# Optimizing a Nanobody against a Sugar Maple RNase H Type-1 Domain Protein

The target is an RNase H type-1 domain-containing protein from *Acer saccharum*, possibly shown as a single domain.

Target sequence: MEDEQASEFQWKLHVDGSSNTHGSGAGIVITTPEGDAVECAMRFDFKATNNQAEYEALLAGLRVCIALGADELEIYSDSQVVVNQVLDEYQAREEHTIAYLDIAKRLLRKFKMYKIR

Starting nanobody sequence: QVQLVESGGGLVQPGGSLRLSCAASGFTLKDDLTGWFRQDPGKEREFVAALIGHYDVPAYADSVKGRFTISRDNAKNTLYLQMNNPKPEDTAVYYCARIDVDIDDERKRALFYWGQGTQVTVSS

Co-folded model of the target and the binder:
């Protein structure tokens, strides 16, 4: 395994909720233990808030990671708000954000280990 | 009751094209994570492409990006895989899948529903 000594975690998920080269959307890159990438580009038919875009990217990425069989996942998000809410360092106060966070935590419990930053 | 039926496999020449279809019943494709996997004999199934939920967000394995396109026809509840410029290494049995990752069972990460598979052979 080419990546087994290069990373603390075998799987990596990068989410980016603002892709300006192709309009409003989000990008997701999943890196497998073999070093292969699974790429996903989200385009919204509506104007998403930055918070919505970041959470939608995170949830989509987590779902794909679970489907691929990822056990130990390091997650990189461009949104410090999302990161800190997942880490329980910021409170989610709005109903839609609480719902996103609840789903995210439910999905995260399916991994043996995860780290988000 | 959940049923996935693949069709459209066959022999294709390198540089040609082939379109796989997956007719789904017992669930609505747009509500779930659905996609294509492929398998060589004696190996585990390999991810090819998926559509992520209601936003129609496509995800692709790096090996097929730019050559394969996943799409869905909601009226027919049918998932497609357009295979352009196929290579001999794309030869495999292709499976359509519904993947329920939202199940509330901490012992299971996901519940997979598989079709029967369709053979794609890329000749030289």
């Amino acid at each position: 395994m080419e990546d087994e000594q290069a990373s603390e975690f075998q799987w990596k998920l990068h989410v980016d909720g603002s892709s300006n080269t192709h309009g409003s959307g989000a990008g997701i890159v999943i890196t497998t233990p073999e070093g292969d990438a699974v790429e996903c580009a989200m385009r919204f038919d509506f104007k998403a808030t930055n918070n919505q875009a970041e959470y939608e990217a995170l949830l989509a990425g987590l779902r794909v990671c679970i489907a691929l069989g990822a056990d130990e996942l390091e997650i990189y998000s461009d949104s410090q708000v999302v990161v800190n809410q997942v880490l329980d360092e910021y409170q989610a106060r709005e109903e839609h954000t609480i719902a996103y966070l609840d789903i995210a935590k439910r999905l995260l419990r399916k991994f043996k280990m995860y780290k988000i930053r | 009751q959940v049923q996935l039926v693949e069709s459209g496999g066959g022999l294709v020449q390198p540089g040609g094209s082939l379109r796989l279809s997956c007719a789904a019943s017992g669930f609505t494709l747009k509500d779930d994570l659905t996609g294509w996997f492929r398998q060589d004999p004696g190996k585990e199934r390999e991810f090819v492409a998926a559509l992520i939920g209601h936003y129609d967000v496509p995800a692709y394995a790096d090996s097929v990006k730019g050559r394969f396109t996943i799409s869905r026809d909601n009226a027919k509840n049918t998932l497609y895989l357009q295979m352009n410029n196929p290579k001999p290494e794309d030869t495999a049995v292709y499976y359509c899948a519904r993947i329920d990752v939202d199940i509330d069972d901490e012992r299971k990460r996901a519940l997979f529903y598989w079709g029967q598979g369709t053979q794609v052979t890329v000749s030289s």

Every structure and outcome below is a structure prediction model's view of the interface, not a laboratory measurement. Residues are numbered sequentially along each chain.

## 1. Pro58Glu and Asp102Glu

Against the target, the Pro58Glu, Asp102Glu variant was predicted to perform better than the parent, here the starting design. Binder Pro58, in CDR2, had only grazed target Glu39, Cys40 and Ala41; Glu58 formed a backbone-to-backbone hydrogen bond with Ala41. In CDR3, Asp102 had a salt bridge with target Arg63, and Glu102 bridged both Arg63 and Arg106. The longer acidic side chain may suit this pair of positive charges, although Arg109 of the binder lost its salt bridge with target Asp71. The two swaps came together, so neither can be credited alone. Both were carried forward.

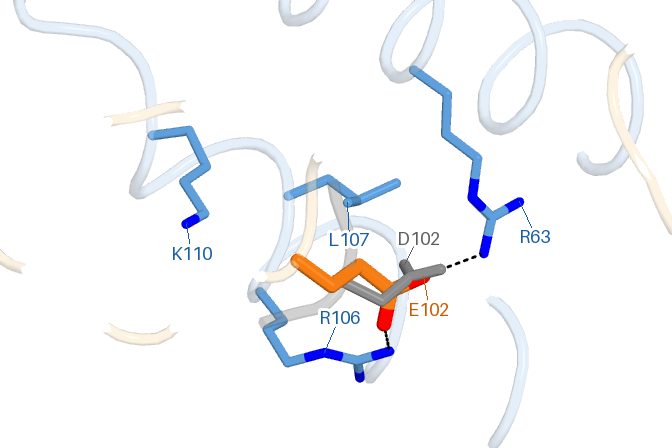
Asp102Glu in close-up, with the old side chain in gray, the new one in orange and target residues, including Arg63 and Arg106, in blue. Throughout, dashed lines are the polar contacts of just the one model drawn; the text follows the consensus of the predictions, so the two can differ.

## 2. Leu33Tyr and Asp104Ser

Variant Leu33Tyr, Asp104Ser was annotated as strongly affinity-lowering, by prediction. Leu33, in CDR1, had touched target Arg63 and Ala67 only lightly, and Asp104, in CDR3, had no lasting contact. The model could not place the new complex with confidence, so there were no reliable new contacts to explain the drop. Tyrosine's added bulk and polar hydroxyl may have fitted poorly at position 33, but the second swap clouds that reading. The parent was kept.

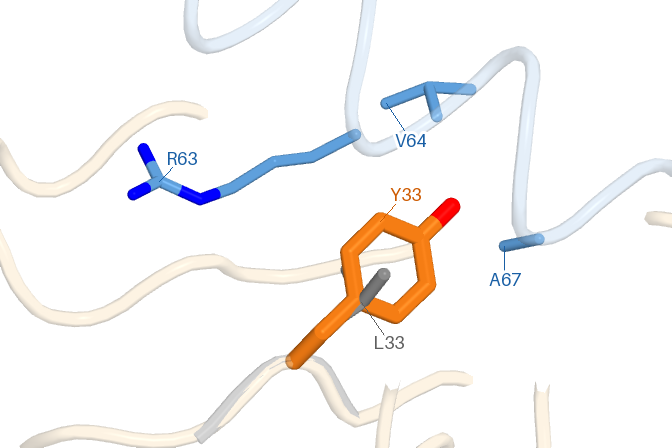
Leu33Tyr laid onto the earlier design's pose, near target Arg63, Val64 and Ala67.

## 3. Leu33Phe and Tyr55Val

Regarding the target, the Leu33Phe, Tyr55Val variant was modelled as a better binder than the parent. Phe33 packed against target Arg63, Val64 and Ala67, a fuller contact than Leu33 had made. In CDR2, Tyr55 had packed on target Phe44, Phe46 and Glu56 and hydrogen-bonded to Glu56; the smaller Val55 packed on Met42 and Glu56 instead. Ile52 also lost its packing on Val64. The broad, nonpolar ring of Phe33 may have outweighed these losses, though the pair was never separated. Both swaps joined the parent.

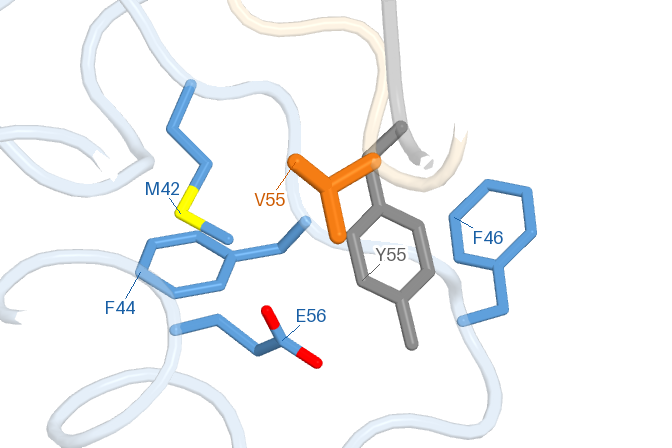
Tyr55Val beside target Met42, Phe44, Phe46 and Glu56.

## 4. Phe33Leu and Ile103Gly

Against the target, the Phe33Leu, Ile103Gly variant was predicted to perform worse than the parent. Leu33 kept its packing on target Arg63 but lost Val64 and Ala67, and neighboring Ile52 no longer packed on Arg63. In CDR3, Gly103 retained the hydrogen bond from its backbone to target Lys110, a bond that does not depend on the side chain. The smaller hydrophobic surface at position 33 is a plausible cause, but not an isolated one. Neither swap was kept.

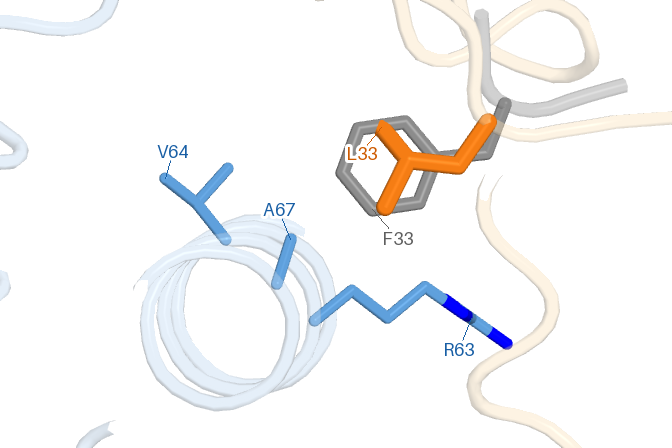
Phe33Leu beside target Arg63, Val64 and Ala67.

## 5. Asp56Ser and Ile103Val

Variant Asp56Ser, Ile103Val was annotated as roughly affinity-preserving, by prediction. Asp56, in CDR2, had brushed target Ala41, Met42 and Arg43. Ser56 packed on Arg43 and formed a backbone-to-backbone hydrogen bond with it, while Val103 kept the backbone bond to Lys110. The extra contact brought no predicted gain; losing an acidic side chain near Arg43 may have offset it. The parent stayed as it was.

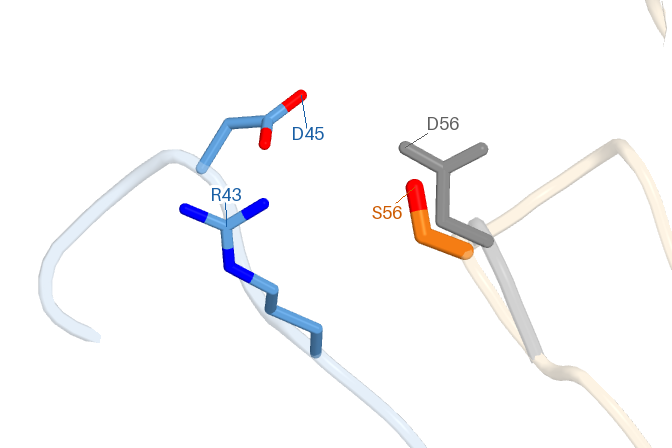
Asp56Ser near target Arg43 and Asp45.

## 6. Glu102Met and Ile103Glu

Regarding the target, the Glu102Met, Ile103Glu variant was modelled as about as good a binder as the parent. Glu102 had bridged target Arg63 and Arg106 and packed on Leu107; uncharged Met102 held no steady contact. Glu103 only skimmed Lys110, where Ile103 had made a backbone hydrogen bond. Meanwhile, binder Asp104 gained a salt bridge with Arg106, which may have partly replaced the lost charge pairing. The swaps were not carried forward.

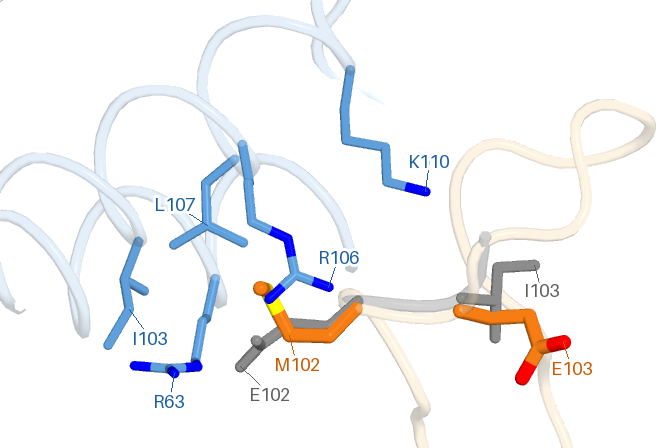
Glu102Met and Ile103Glu near target Arg63, Arg106, Leu107 and Lys110.

## 7. Ala59Pro and Val101Asn

Against the target, the Ala59Pro, Val101Asn variant was predicted to perform far worse than the parent. In CDR2, Ala59 had packed on target Cys40, whereas Pro59 packed on Val64. In CDR3, Asn101 kept Val101's packing on Arg63 and Ile66 and added a side-chain hydrogen bond to the backbone of Arg63. Elsewhere, Val57 gained packing on Cys40, but Glu58 lost its backbone bond with Ala41, Ile52 its packing on Arg63, and Lys65 its packing on Glu39. Proline's constrained backbone may have disturbed its neighbors. The parent was unchanged.

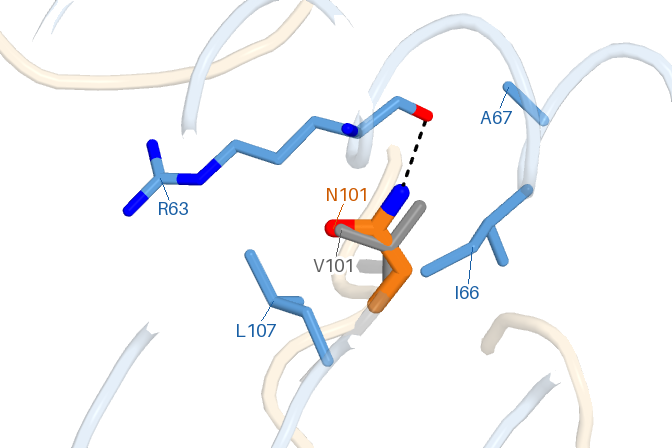
Val101Asn beside target Arg63, Ile66, Ala67 and Leu107.

## 8. Phe33Pro and Asp105Asn

Variant Phe33Pro, Asp105Asn was annotated as strongly affinity-lowering, by prediction. Phe33 had packed on target Arg63, Val64 and Ala67, while Asp105, in CDR3, had lightly touched Lys110. No dependable placement emerged for the new complex, so its contacts cannot be read. Proline lacks phenylalanine's aromatic ring, a possible reason for the fall, but Asp105 also lost its charge. Both swaps were dropped.

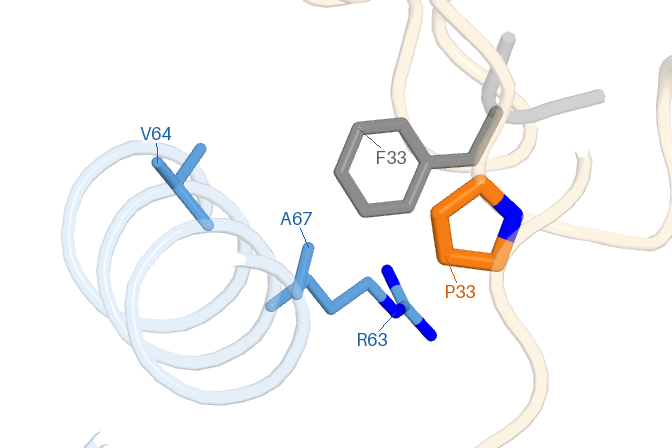
Phe33Pro near target Arg63, Val64 and Ala67.

## 9. Ile99Tyr and Arg109Val

Regarding the target, the Ile99Tyr, Arg109Val variant was modelled as a far worse binder than the parent. Both positions lie in CDR3. Ile99 had packed on target Ala67; Arg109 had packed on Gly69 and Asp71, with side-chain hydrogen bonds to the backbones of Gly69 and Ala70. The variant's pose was again too uncertain to interpret. Valine can supply neither arginine's charge nor its side-chain hydrogen bonds, which may have contributed. The parent remained in place.

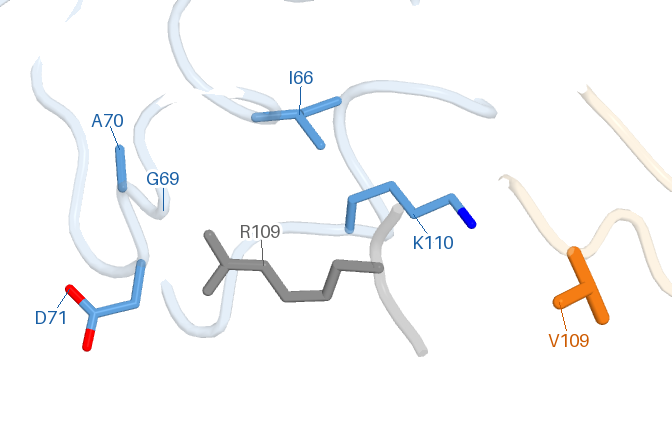
Arg109Val laid onto the earlier design's pose, near target Gly69, Ala70, Asp71 and Lys110.

## 10. Val101Ile and Ile103Leu

Against the target, the Val101Ile, Ile103Leu variant was predicted to perform about on par with the parent. Ile101 kept the packing on target Arg63 and Ile66. Leu103 exchanged its backbone bond to Lys110 for packing on Arg106 and Leu107. Glu102 lost both arginine salt bridges and Arg109 its packing on Asp71, but Glu102 and Asp105 gained backbone bonds to Lys110, and Asp104 gained a salt bridge with Arg106. These gains and losses may have roughly balanced. Neither swap was adopted.

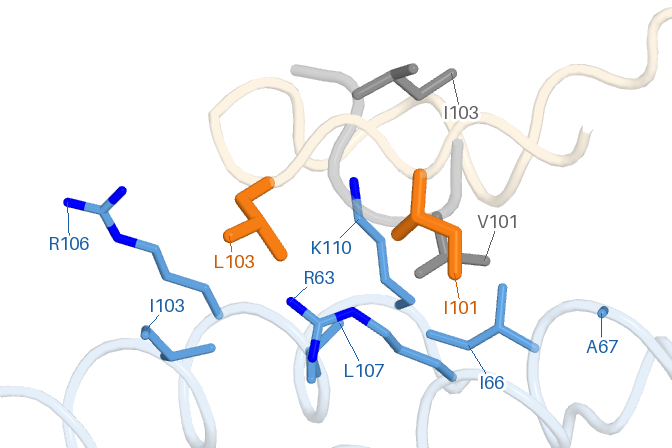
Val101Ile and Ile103Leu near target Arg63, Ile66, Arg106 and Leu107.

## 11. Phe33Gln, Ile52Trp and Arg109Lys

Variant Phe33Gln, Ile52Trp, Arg109Lys was annotated as strongly affinity-lowering, by prediction. Gln33 packed only on target Arg63, losing Val64 and Ala67. Trp52 packed on Arg63 and Val64, where Ile52 had used Ala60 and Arg63. Lys109 was well engaged: it packed on Gly69, Ala70 and Asp71, bridged Asp71, and hydrogen-bonded to the backbones of Ala70 and Lys110. Asp56 also gained packing on Arg43. Polar glutamine in place of a nonpolar ring is one likely weakness, but three swaps were mixed here. The parent was retained.

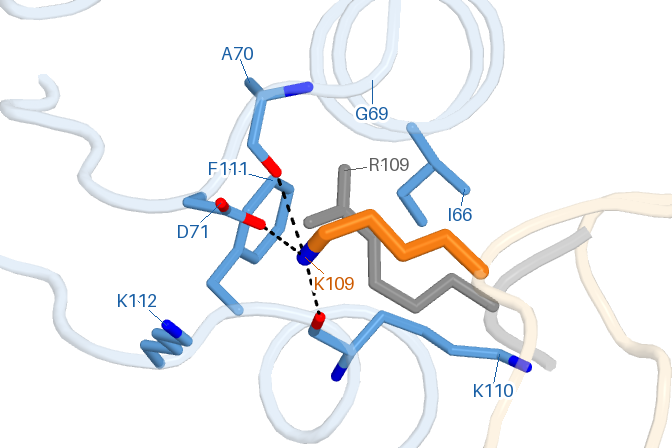
Arg109Lys near target Gly69, Ala70, Asp71 and Lys110.

## 12. Leu29Val, His54Ser and Val57Ala

Regarding the target, the Leu29Val, His54Ser, Val57Ala variant was modelled as a better binder than the parent. Position 29, in CDR1, had no steady contact before or after. In CDR2, His54 had hydrogen-bonded to target Glu56, and Ser54 did not. Val57 had packed on Met42 and Ala60; Ala57 kept only Met42, while nearby Ala59 gained packing on Val64. On balance the listed contacts do not explain the improvement, and no single swap can claim it. All three were carried forward.

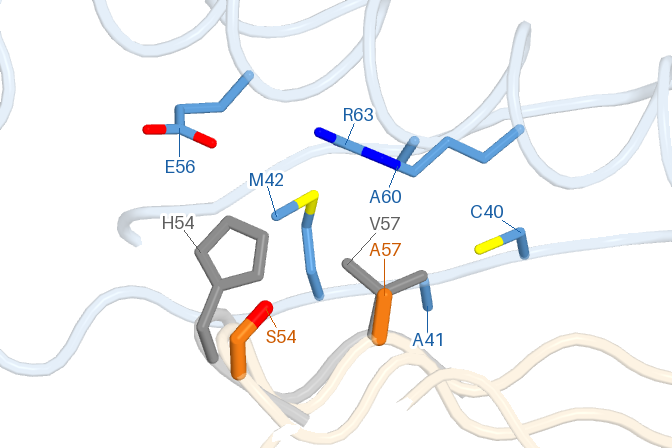
Val57Ala and His54Ser near target Met42, Glu56 and Ala60.

## 13. Ala57Thr and Val101Ile

Against the target, the Ala57Thr, Val101Ile variant was predicted to perform worse than the parent. Thr57 still packed on target Met42, and Ile101 still packed on Arg63 and Ile66. The recorded change lay elsewhere: Glu102 lost its salt bridge with Arg63. Losing that charge pairing may have hurt, though it cannot be traced to either swap. The parent was left alone.

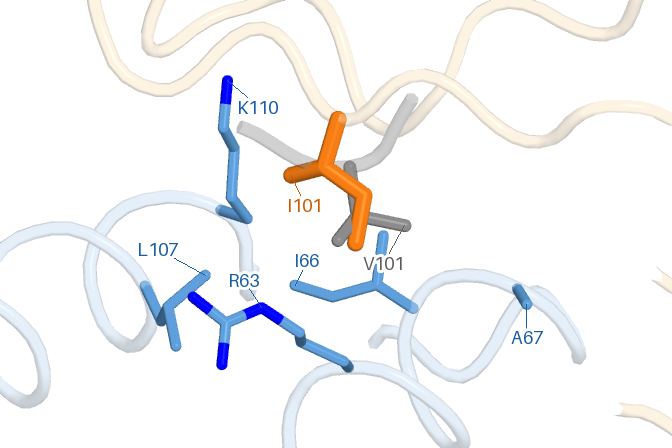
Val101Ile near target Arg63, Ile66 and Ala67.

## 14. Phe33Gln, Val101Leu and Arg109Lys

Variant Phe33Gln, Val101Leu, Arg109Lys was annotated as strongly affinity-lowering, by prediction. Gln33 packed on target Arg63 and gained a side-chain hydrogen bond to its backbone, but lost Val64 and Ala67. Leu101 kept Val101's packing and added a backbone bond to Lys110. Lys109 merely grazed Lys110, giving up Arg109's hydrogen bond to the backbone of Ala70 and its packing on Asp71. Glu102 lost its salt bridge with Arg63, and Ile103 its backbone bond to Lys110. The reduced nonpolar contact at position 33 may have mattered, alongside the other losses. No swap was kept.

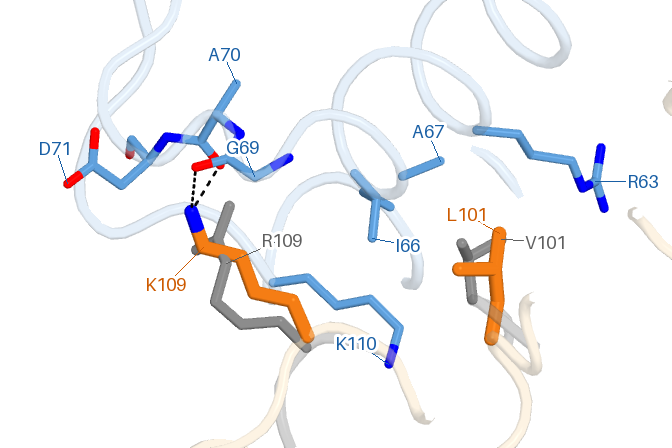
Arg109Lys and Val101Leu near target Arg63, Ile66, Ala70, Asp71 and Lys110.

## 15. Phe33Leu and Glu106Lys

Regarding the target, the Phe33Leu, Glu106Lys variant was modelled as a worse binder than the parent. Leu33 again packed on target Arg63 alone, without Val64 or Ala67. Ile52 traded packing on Arg63 for packing on Val64. Position 106, in CDR3, had no steady contact with either residue, so the smaller side chain at 33 is the likelier cause, though the reversed charge at 106 was not tested separately. The parent stood.

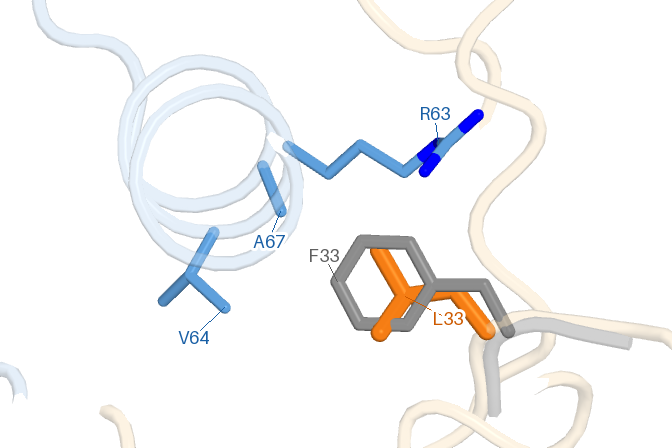
Phe33Leu beside target Arg63, Val64 and Ala67.

## 16. Ile52Val and Phe112Tyr

Against the target, the Ile52Val, Phe112Tyr variant was predicted to perform worse than the parent. Ile52 had packed on target Ala60 and Arg63; the shorter Val52 only brushed Ala60, Arg63 and Val64. In CDR3, Phe112 had packed on Ala67, and Tyr112 made a side-chain hydrogen bond to that residue's backbone instead. Reduced hydrophobic contact may explain the decline, with the share of each swap unknown. Both were discarded.

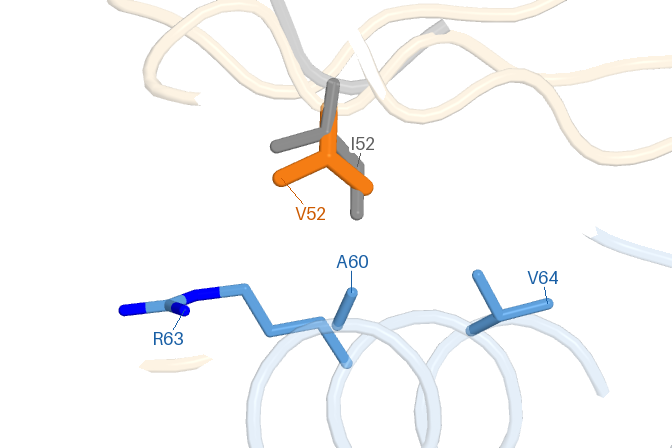
Ile52Val near target Ala60, Arg63 and Val64.

## 17. Ile52Lys and Glu58Asp

Variant Ile52Lys, Glu58Asp was annotated as strongly affinity-lowering, by prediction. Ile52 had packed on target Ala60 and Arg63, and Glu58 had held its backbone bond with Ala41. The model gave no trustworthy placement for the variant, so the fate of those contacts is unknown. A positive lysine near Arg63 would be expected to be unfavorable, but Asp58 may also have played a part. The parent was unchanged.

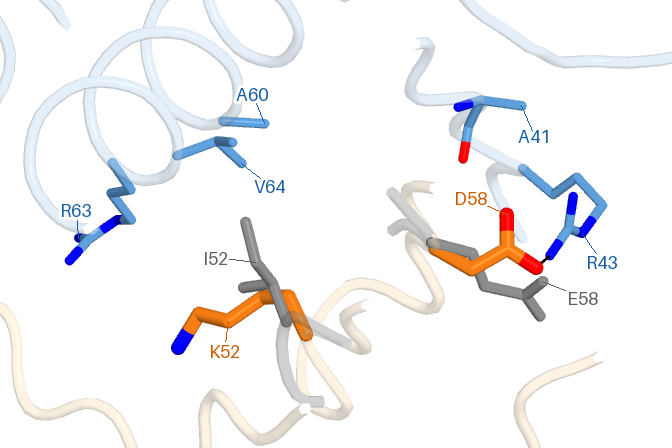
Glu58Asp and Ile52Lys near target Ala41, Arg43, Ala60 and Arg63.

## The final design and what this target wants

The best design overall was the parent formed at variant 12, predicted to be a far better binder than the starting nanobody. It carries Leu29Val, Leu33Phe, His54Ser, Tyr55Val, Val57Ala, Pro58Glu and Asp102Glu.

Final nanobody sequence: QVQLVESGGGLVQPGGSLRLSCAASGFTVKDDFTGWFRQDPGKEREFVAALIGSVDAEAYADSVKGRFTISRDNAKNTLYLQMNNPKPEDTAVYYCARIDVEIDDERKRALFYWGQGTQVTVSS

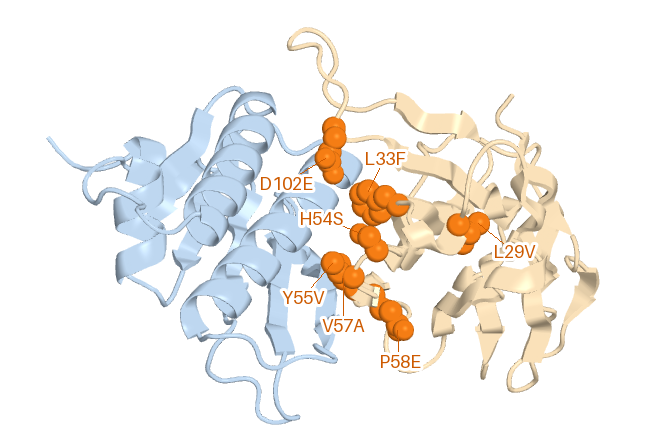
The whole final complex, with the target in pale blue, the binder in pale orange and the side chains that differ from the start as orange spheres.

Swaps always came in groups, so these lessons are what the predictions favor, not proven rules for single residues.

The clearest preference is for phenylalanine at binder position 33, against target Arg63, Val64 and Ala67. Variants with leucine there fared worse, and those with glutamine, tyrosine or proline far worse. Position 52 favors isoleucine beside Ala60 and Arg63: valine appeared in a worse variant, tryptophan and lysine in far worse ones. Nonpolar residues at 99 and 112 suit Ala67, though each was changed only once, in company.

Arginine is favored at 109, near Ala70 and Asp71; lysine and valine appeared only in far worse variants, even though lysine once made good contacts. Glutamate at 102 can pair with Arg63 and Arg106, but a variant without that acid held level, so the charge seems helpful rather than essential. Valine at 101 is a sound choice. Isoleucine gave mixed results, while asparagine and leucine appeared in far worse variants. Position 103 looks tolerant, since valine, glutamate and leucine all appeared in variants that held level.

In CDR2, the predictions favor small residues at 55 and 57 and a non-proline residue at 58 that can bond through its backbone to Ala41. Proline at 59 is best avoided. Framework contacts from Phe47 to Val38 and Leu68, and from Lys65 to Glu39, were never varied, so keeping them is the cautious choice.